Biochemist: The target is a bacterial DUF2442 domain-containing protein.

Its sequence: MASMKRPRLKAVEALPRYRLRLTFVDDKVRELDFAPLWQESPGLAPLQLAEVFAEASLIEGEGWAVVWPSADIQIGADTLWLDAQAQNAPDENTRIFAQWRARNHLSLAQAAEALGLTTRTISAFGTGARPVPRYIALACIGWEAEHRREAA

The starting minibinder: SKEELREKVRKQRKEFLKLFDEILKEVKTEDEALALLDIFEDFALKERQFAGNYEKLSKQNKKSIKRLKKLREKIEKR

Folding the sequences together gives this model.
Amino acid sequence: MASMKRPRLKAVEALPRYRLRLTFVDDKVRELDFAPLWQESPGLAPLQLAEVFAEASLIEGEGWAVVWPSADIQIGADTLWLDAQAQNAPDENTRIFAQWRARNHLSLAQAAEALGLTTRTISAFGTGARPVPRYIALACIGWEAEHRREAA
Amino acid sequence: SKEELREKVRKQRKEFLKLFDEILKEVKTEDEALALLDIFEDFALKERQFAGNYEKLSKQNKKSIKRLKKLREKIEKR
Repeated sequence: MASMKRPRLKAVEALPRYRLRLTFVDDKVRELDFAPLWQESPGLAPLQLAEVFAEASLIEGEGWAVVWPSADIQIGADTLWLDAQAQNAPDENTRIFAQWRARNHLSLAQAAEALGLTTRTISAFGTGARPVPRYIALACIGWEAEHRREAA
Repeated sequence: SKEELREKVRKQRKEFLKLFDEILKEVKTEDEALALLDIFEDFALKERQFAGNYEKLSKQNKKSIKRLKKLREKIEKR
């Protein structure tokens, strides 16, 4: 239950090199690097203009979403929170796992099926309740190699 | 129009998150919590995946809201 707590934003700041500083109402601060997201989210391409990216602000002055007005793009605060958690993972194995899920758009159930694990285990890896072991990180990489071959 | 879809998507996000918060208060079991979390994570991943594409976002958000409503019905029946 605590792992499902989703704080609203109270501040957003565009930083150099396409990073956002996200300040949540519980005073937690996270940075989110948009550079890895360009290929995964083609609709974000207009944000690659620094002056457009710098427009990032809270929608209607509330903490529900970030908006870039001239690009006509908005992203929910909860979505940004999940993305930031993936990038701010405490170790490389957890980062590999989180980025694998994000890159392949895998929810809990889909990631569990992909690795032959339970959604409870996937959730525990995502929240940090369990550290991601190296063999799981390697499995994510192997899954991607197999998935790419199959798609080709 | 694109403006109509944008406003629809914005309303859908508010509806989704409001319903999510309501269901979260009703959750009693780990299985219910994991089901709710799955719906939430799928919603968030698709919101980023389809950012800027309001037609796809609107379609996906409609499905996500439907999934929440079905989960709520299941919880209320126990």

None of these binders has been made or tested; all structures and binding effects are predictions.

The first step is R13P in the binder. What happens?

Structural biologist: Predicted binding is much weaker. R13, in the binder's first helix, hydrogen-bonds to and rests against target Q74. With proline, the binder cannot be placed reliably, possibly because proline also disrupts the helix. The starting design stays as the reference, which changes only when a step improves on it.

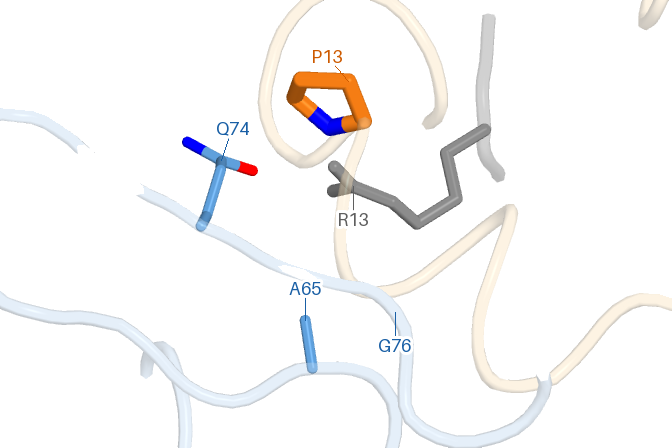
R13P overlaid on the reference pose near target A65, Q74 and G76, with the old side chain gray, the new one orange and target residues blue. Here and below, any dashes link polar atoms that lie close in one sampled model; the description keeps to bonds found in a majority of the models.

Biochemist: What about K2A, in the same helix?

Structural biologist: Predicted binding is about the same. The salt bridge to target D72 goes, and alanine makes no lasting contact. That bridge seems dispensable, perhaps because binder R6 also pairs with target D72.

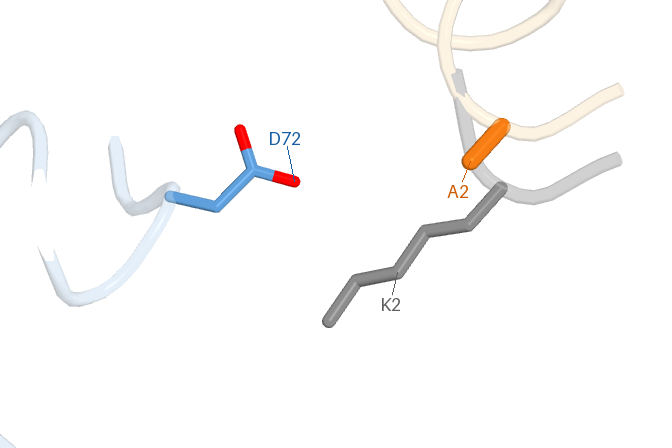
K2A beside target D72.

Biochemist: And L45Q, in the second helix?

Structural biologist: There is little change in predicted binding. Leucine lies against target A102, H105 and L106; glutamine keeps H105 and L106, while binder D38 loses its hydrogen bond to target S107. A polar side chain appears tolerable here, but it is not adopted.

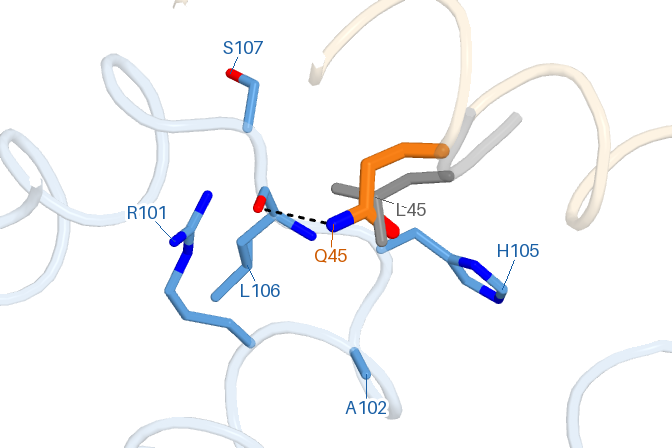
L45Q with target A102, H105 and L106.

Biochemist: What does L45F do?

Structural biologist: It makes predicted binding stronger and enters the reference. Phenylalanine keeps leucine's contacts and also reaches target S107. Binder E41 now touches S107 too, and hydrogen-bonds to the backbone of target L108. The broader ring probably covers this patch more fully.

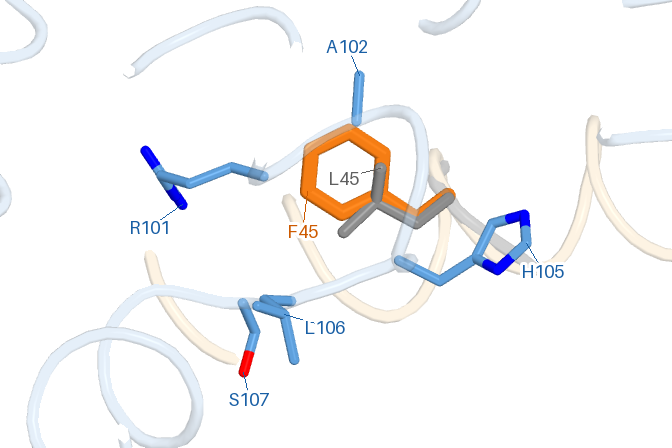
L45F with target A102, H105, L106 and S107.

Biochemist: How does R10M/R48F fare?

Structural biologist: Predicted binding stays level, so neither is kept. Binder position 10 trades a salt bridge with target E62 for contact with Q74. Binder R48 has salt bridges to target E40 and D83; phenylalanine gives these up and settles among target F34, L37, L44, I75 and L80. Nonpolar burial may offset the lost polar bonds, though the substitutions' effects cannot be separated.

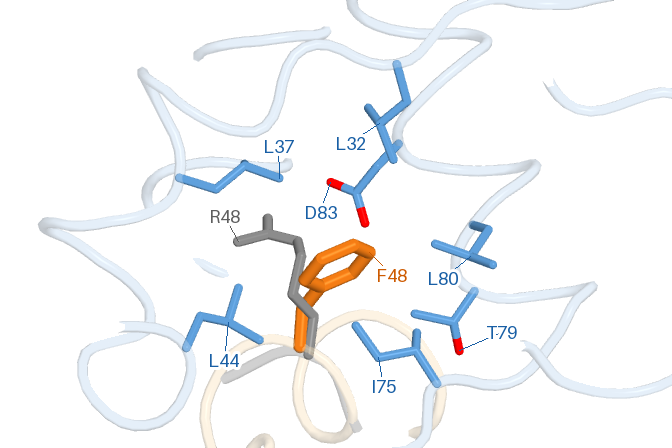
R48F among target L37, L44, I75, L80 and D83.

Biochemist: What comes of F40Y?

Structural biologist: Stronger predicted binding, and a new reference. Phenylalanine sits against target D78 and L82, whereas tyrosine sits against target R6 and D78 and hydrogen-bonds to D78. The added hydroxyl plausibly suits this charged patch. Elsewhere, binder R10 gains contacts with target I59 and E60, and binder R48 with target E40.

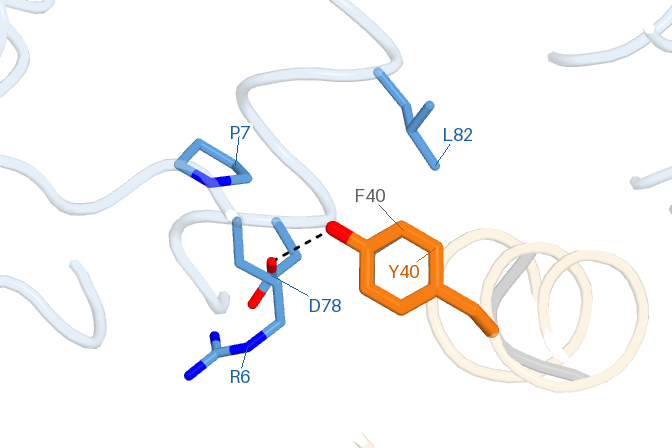
F40Y with target R6, D78 and L82.

Biochemist: And E47D?

Structural biologist: Predicted binding becomes far weaker. Binder E47, in the second helix, hydrogen-bonds to target T79 and the backbone of G76. Aspartate yields no trustworthy arrangement of the complex. It has the same charge but is a carbon shorter, which suggests that reach matters.

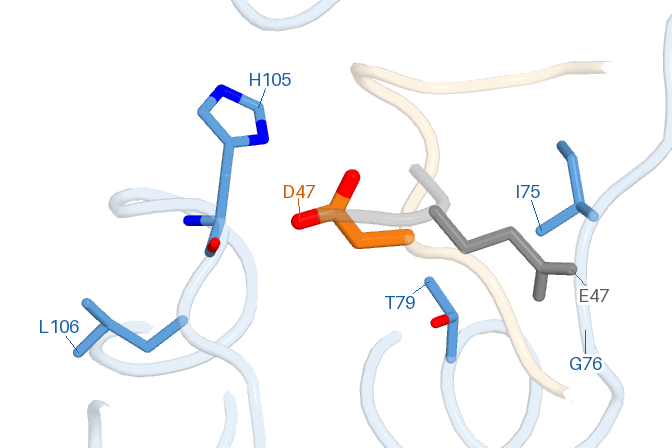
E47D near target I75, G76 and T79.

Biochemist: What about E47L/Q49R?

Structural biologist: The pair is predicted to bind much more weakly. Leucine cannot make glutamate's hydrogen bonds and finds no stable contact, while arginine at 49 leans on target H105 just as glutamine does. That points toward position 47 without isolating it.

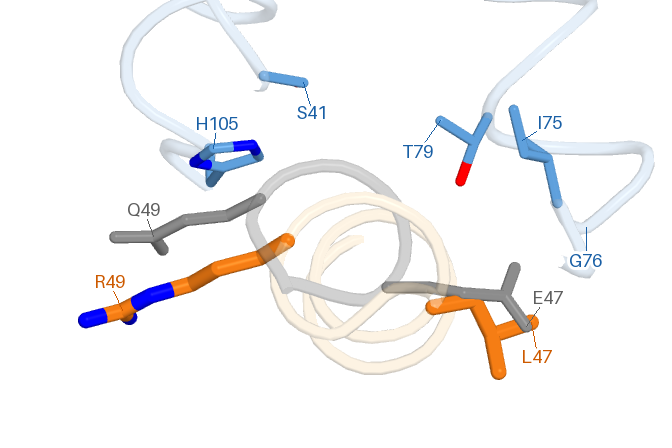
E47L/Q49R with target G76, T79 and H105.

Biochemist: And E41R/E47T?

Structural biologist: Again, predicted binding is much weaker. Binder E41 forms a salt bridge with target R101, and arginine puts a like charge there instead. Threonine at 47 only grazes target G76. Repulsion and lost hydrogen bonds could each contribute.

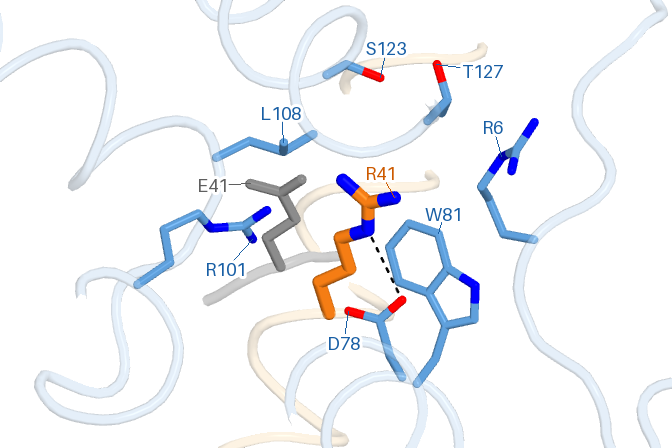
E41R with target R101 and L108.

Biochemist: What happens with A44Q?

Structural biologist: Predicted binding hardly moves. Alanine touches target T79 and bonds to it through its own backbone. Glutamine preserves this, adds contact with target D78 and L82, and hydrogen-bonds to the D78 backbone. There seems to be room, but filling it brings no clear benefit, so alanine stays.

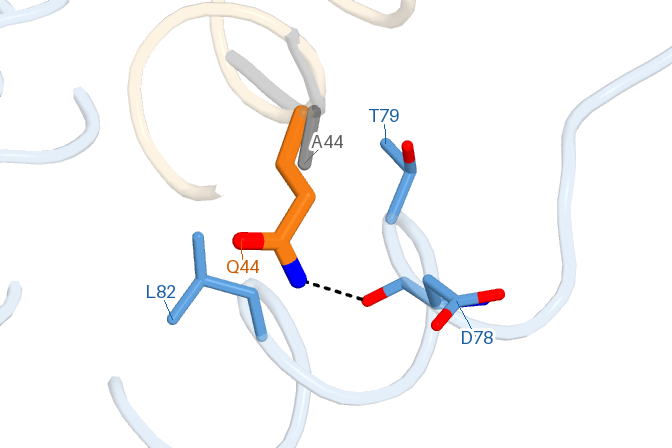
A44Q with target D78, T79 and L82.

Biochemist: How about E47D/Q49I?

Structural biologist: Far weaker binding is predicted. The reference has binder E47 on target G76 and T79, and binder Q49 on target H105; the variant has no dependable placement. E47D does this alone, so the step says little about isoleucine.

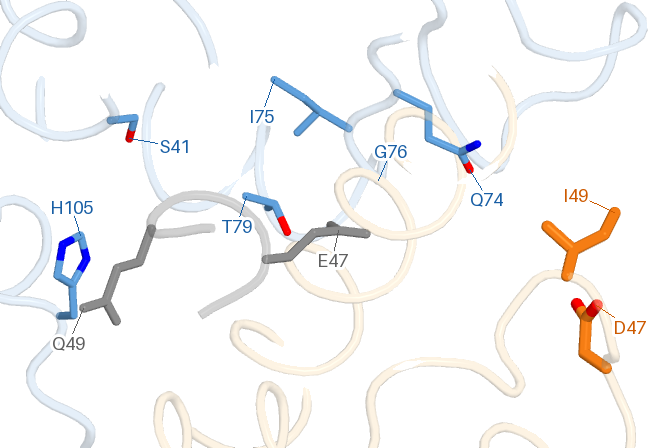
E47D/Q49I overlaid on the reference pose near target G76, T79 and H105.

Biochemist: What does E41D do?

Structural biologist: It leaves predicted binding essentially unchanged. Aspartate retains the salt bridge to target R101 and contact with S107, but loses glutamate's contacts with target L108. Here charge seems to matter more than length. The reference keeps E41.

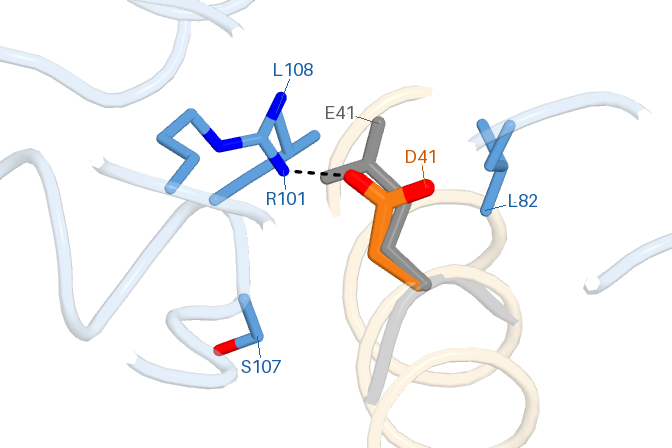
E41D with target R101, S107 and L108.

Biochemist: And L17F/L37K?

Structural biologist: Predicted binding is stronger, and both are carried forward. In the first helix, position 17 stays against target R6 and exchanges target W64 for D78. In the second, lysine keeps leucine's contact with target L108, adds M4 and hydrogen-bonds to S123. An aromatic ring can suit an arginine neighbor, and lysine offers a nonpolar stem with a polar tip, but either substitution could account for the gain.

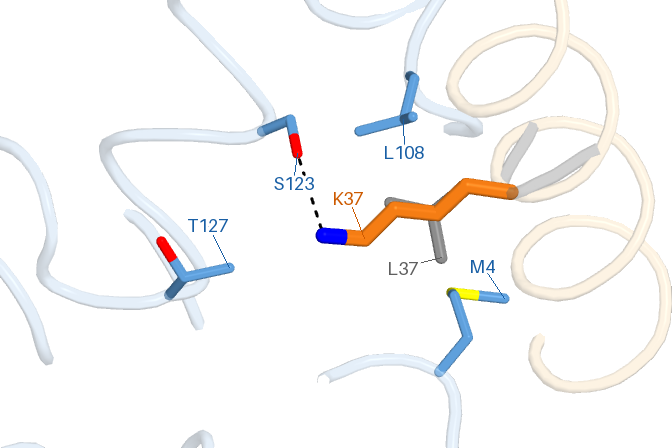
L37K with target M4, L108 and S123.

Biochemist: What is the effect of E47R?

Structural biologist: It weakens predicted binding. Arginine only brushes target G76 and T79, without glutamate's hydrogen bonds. Length alone appears insufficient, probably because the site favors an acceptor and arginine's side chain is a donor.

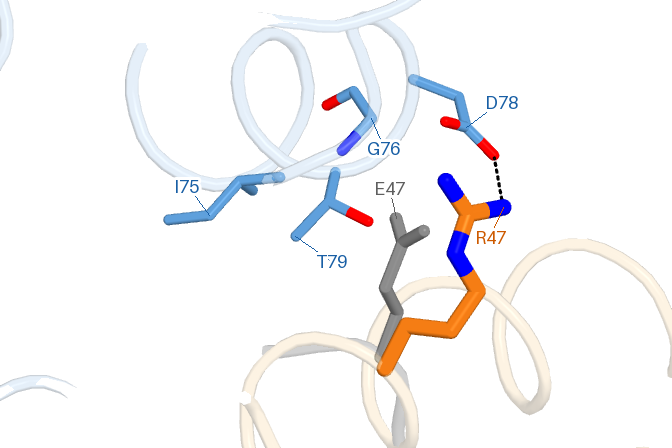
E47R near target G76 and T79.

Biochemist: What about I23V/Y40R?

Structural biologist: Predicted binding comes out weaker. Binder position 23 has no persistent target contact either way. Arginine at 40 forms a salt bridge with target D78 and hydrogen-bonds to the backbone of M4 and K5, but loses tyrosine's packing against target M4 and D78. The ring may be worth more than those bonds, although valine could also affect the binder's own fold.

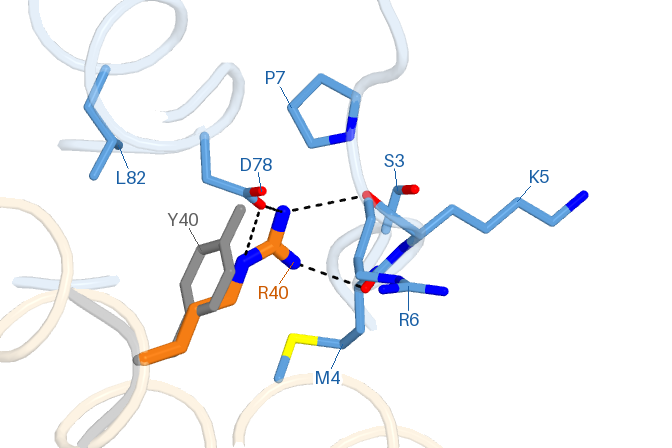
Y40R with target M4, K5 and D78.

Biochemist: How does A44Q/Y54Q compare?

Structural biologist: Its predicted binding is weaker than the reference's. Q44 again spreads over target D78, T79 and L82. Binder Y54, in the third helix, lies against target D72 and hydrogen-bonds to its backbone, whereas glutamine scarcely reaches it. Binder K2 and R13 also lose their bonds to target D72 and Q74. Since A44Q alone is neutral in an earlier reference, Y54Q is the likelier cause.

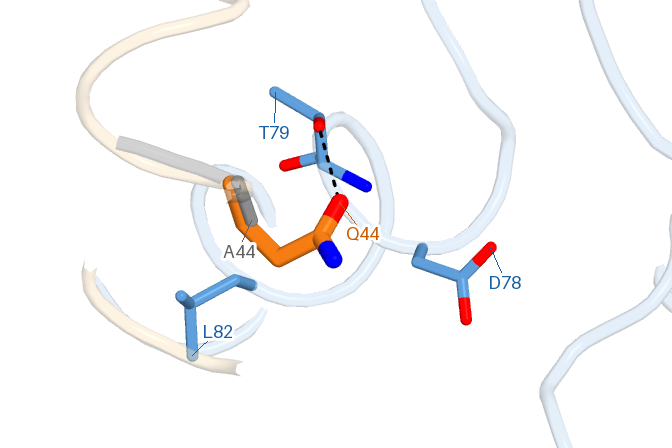
A44Q beside target D78, T79 and L82.

Biochemist: And F17E/D21E?

Structural biologist: This gives weaker predicted binding. Glutamate at 17 still touches target R6 but contacts W64 in place of D78, and position 21 only skims target R6 before and after. Losing the ring or bringing an acid near target D78 may cost something, but the contacts do not settle it.

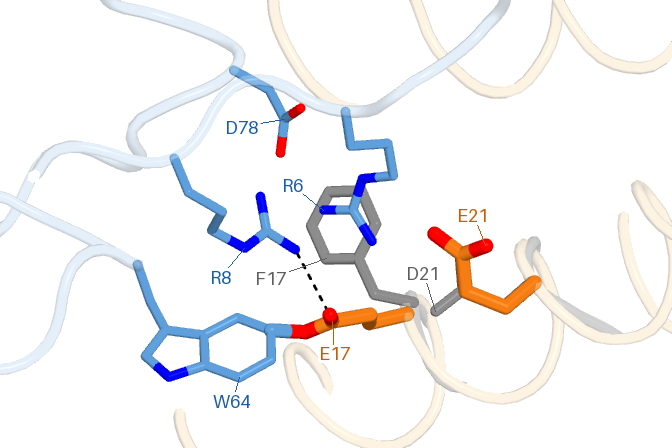
F17E/D21E with target R6, W64 and D78.

Biochemist: What happens with E30W/D38Y?

Structural biologist: Predicted binding is far weaker. Tryptophan remains against target R120 but cannot keep the salt bridge. Binder D38 hydrogen-bonds to target S107 and the backbone of L108 and A109, at the start of a helix, where a small acid fits well. Tyrosine merely rests on S107. Either loss could be responsible.

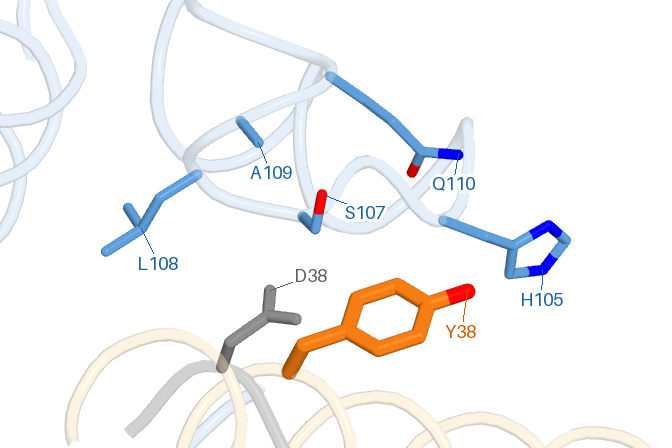
D38Y with target S107, L108 and A109.

Biochemist: And E47Y?

Structural biologist: It makes predicted binding much weaker. Tyrosine has only glancing contact with target Q74 and T79, and the hydrogen bonds to G76 and T79 disappear. A bulky ring apparently cannot present its hydroxyl as glutamate presents its carboxylate.

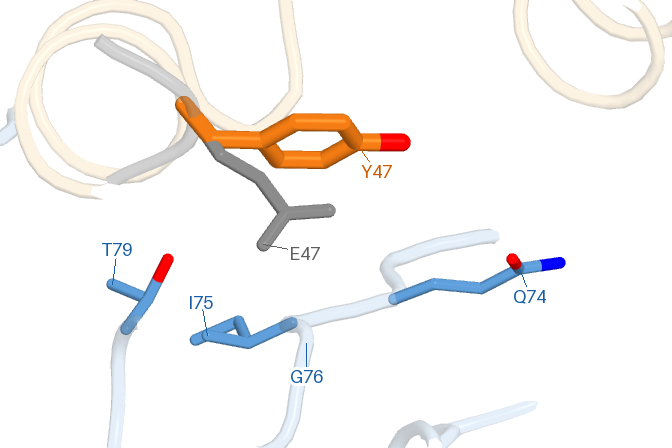
E47Y near target Q74, G76 and T79.

Biochemist: Which design is best overall?

Structural biologist: The one carrying L17F/L37K/F40Y/L45F. Its predicted binding is much stronger than the starting design's, and its interface is modelled with confidence.

Its sequence: SKEELREKVRKQRKEFFKLFDEILKEVKTEDEALALKDIYEDFAFKERQFAGNYEKLSKQNKKSIKRLKKLREKIEKR

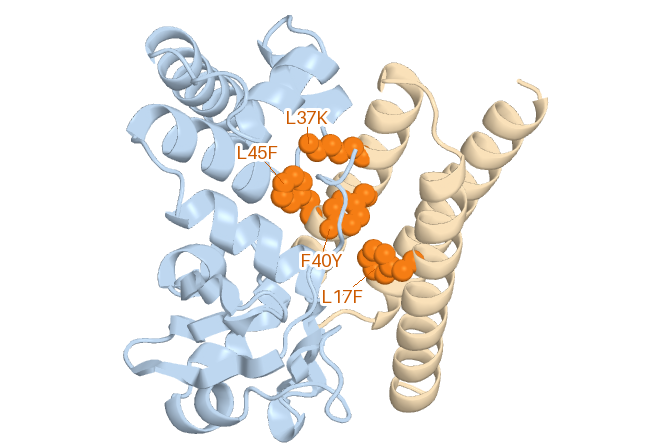
The whole final complex, with the target pale blue, the binder pale orange and the L17F/L37K/F40Y/L45F side chains as orange spheres.

Biochemist: So what does this target want from a binder?

Structural biologist: The predictions favor an interface centered on the binder's second helix, with well-placed acids. The clearest preference is glutamate at 47, reaching target G76 and T79. Either acid serves at 41, opposite target R101. Binder D38 at target S107 to A109 and binder E30 at target R120 look worth keeping, though the evidence covers them only as a pair.

Around these, they favor aromatic rings: phenylalanine at 45 against target H105 and L106, tyrosine at 40 bonding to target D78, and probably tyrosine at 54 on target D72. Phenylalanine at 17 and lysine at 37 are favored together, while positions 2 and 44 allow some freedom.

They argue against proline at 13 and any of the replacements tried at 47, and, less directly, against a positive charge facing target R101 or trading those rings for flexible polar side chains. Extra contacts alone do not ensure stronger predicted binding.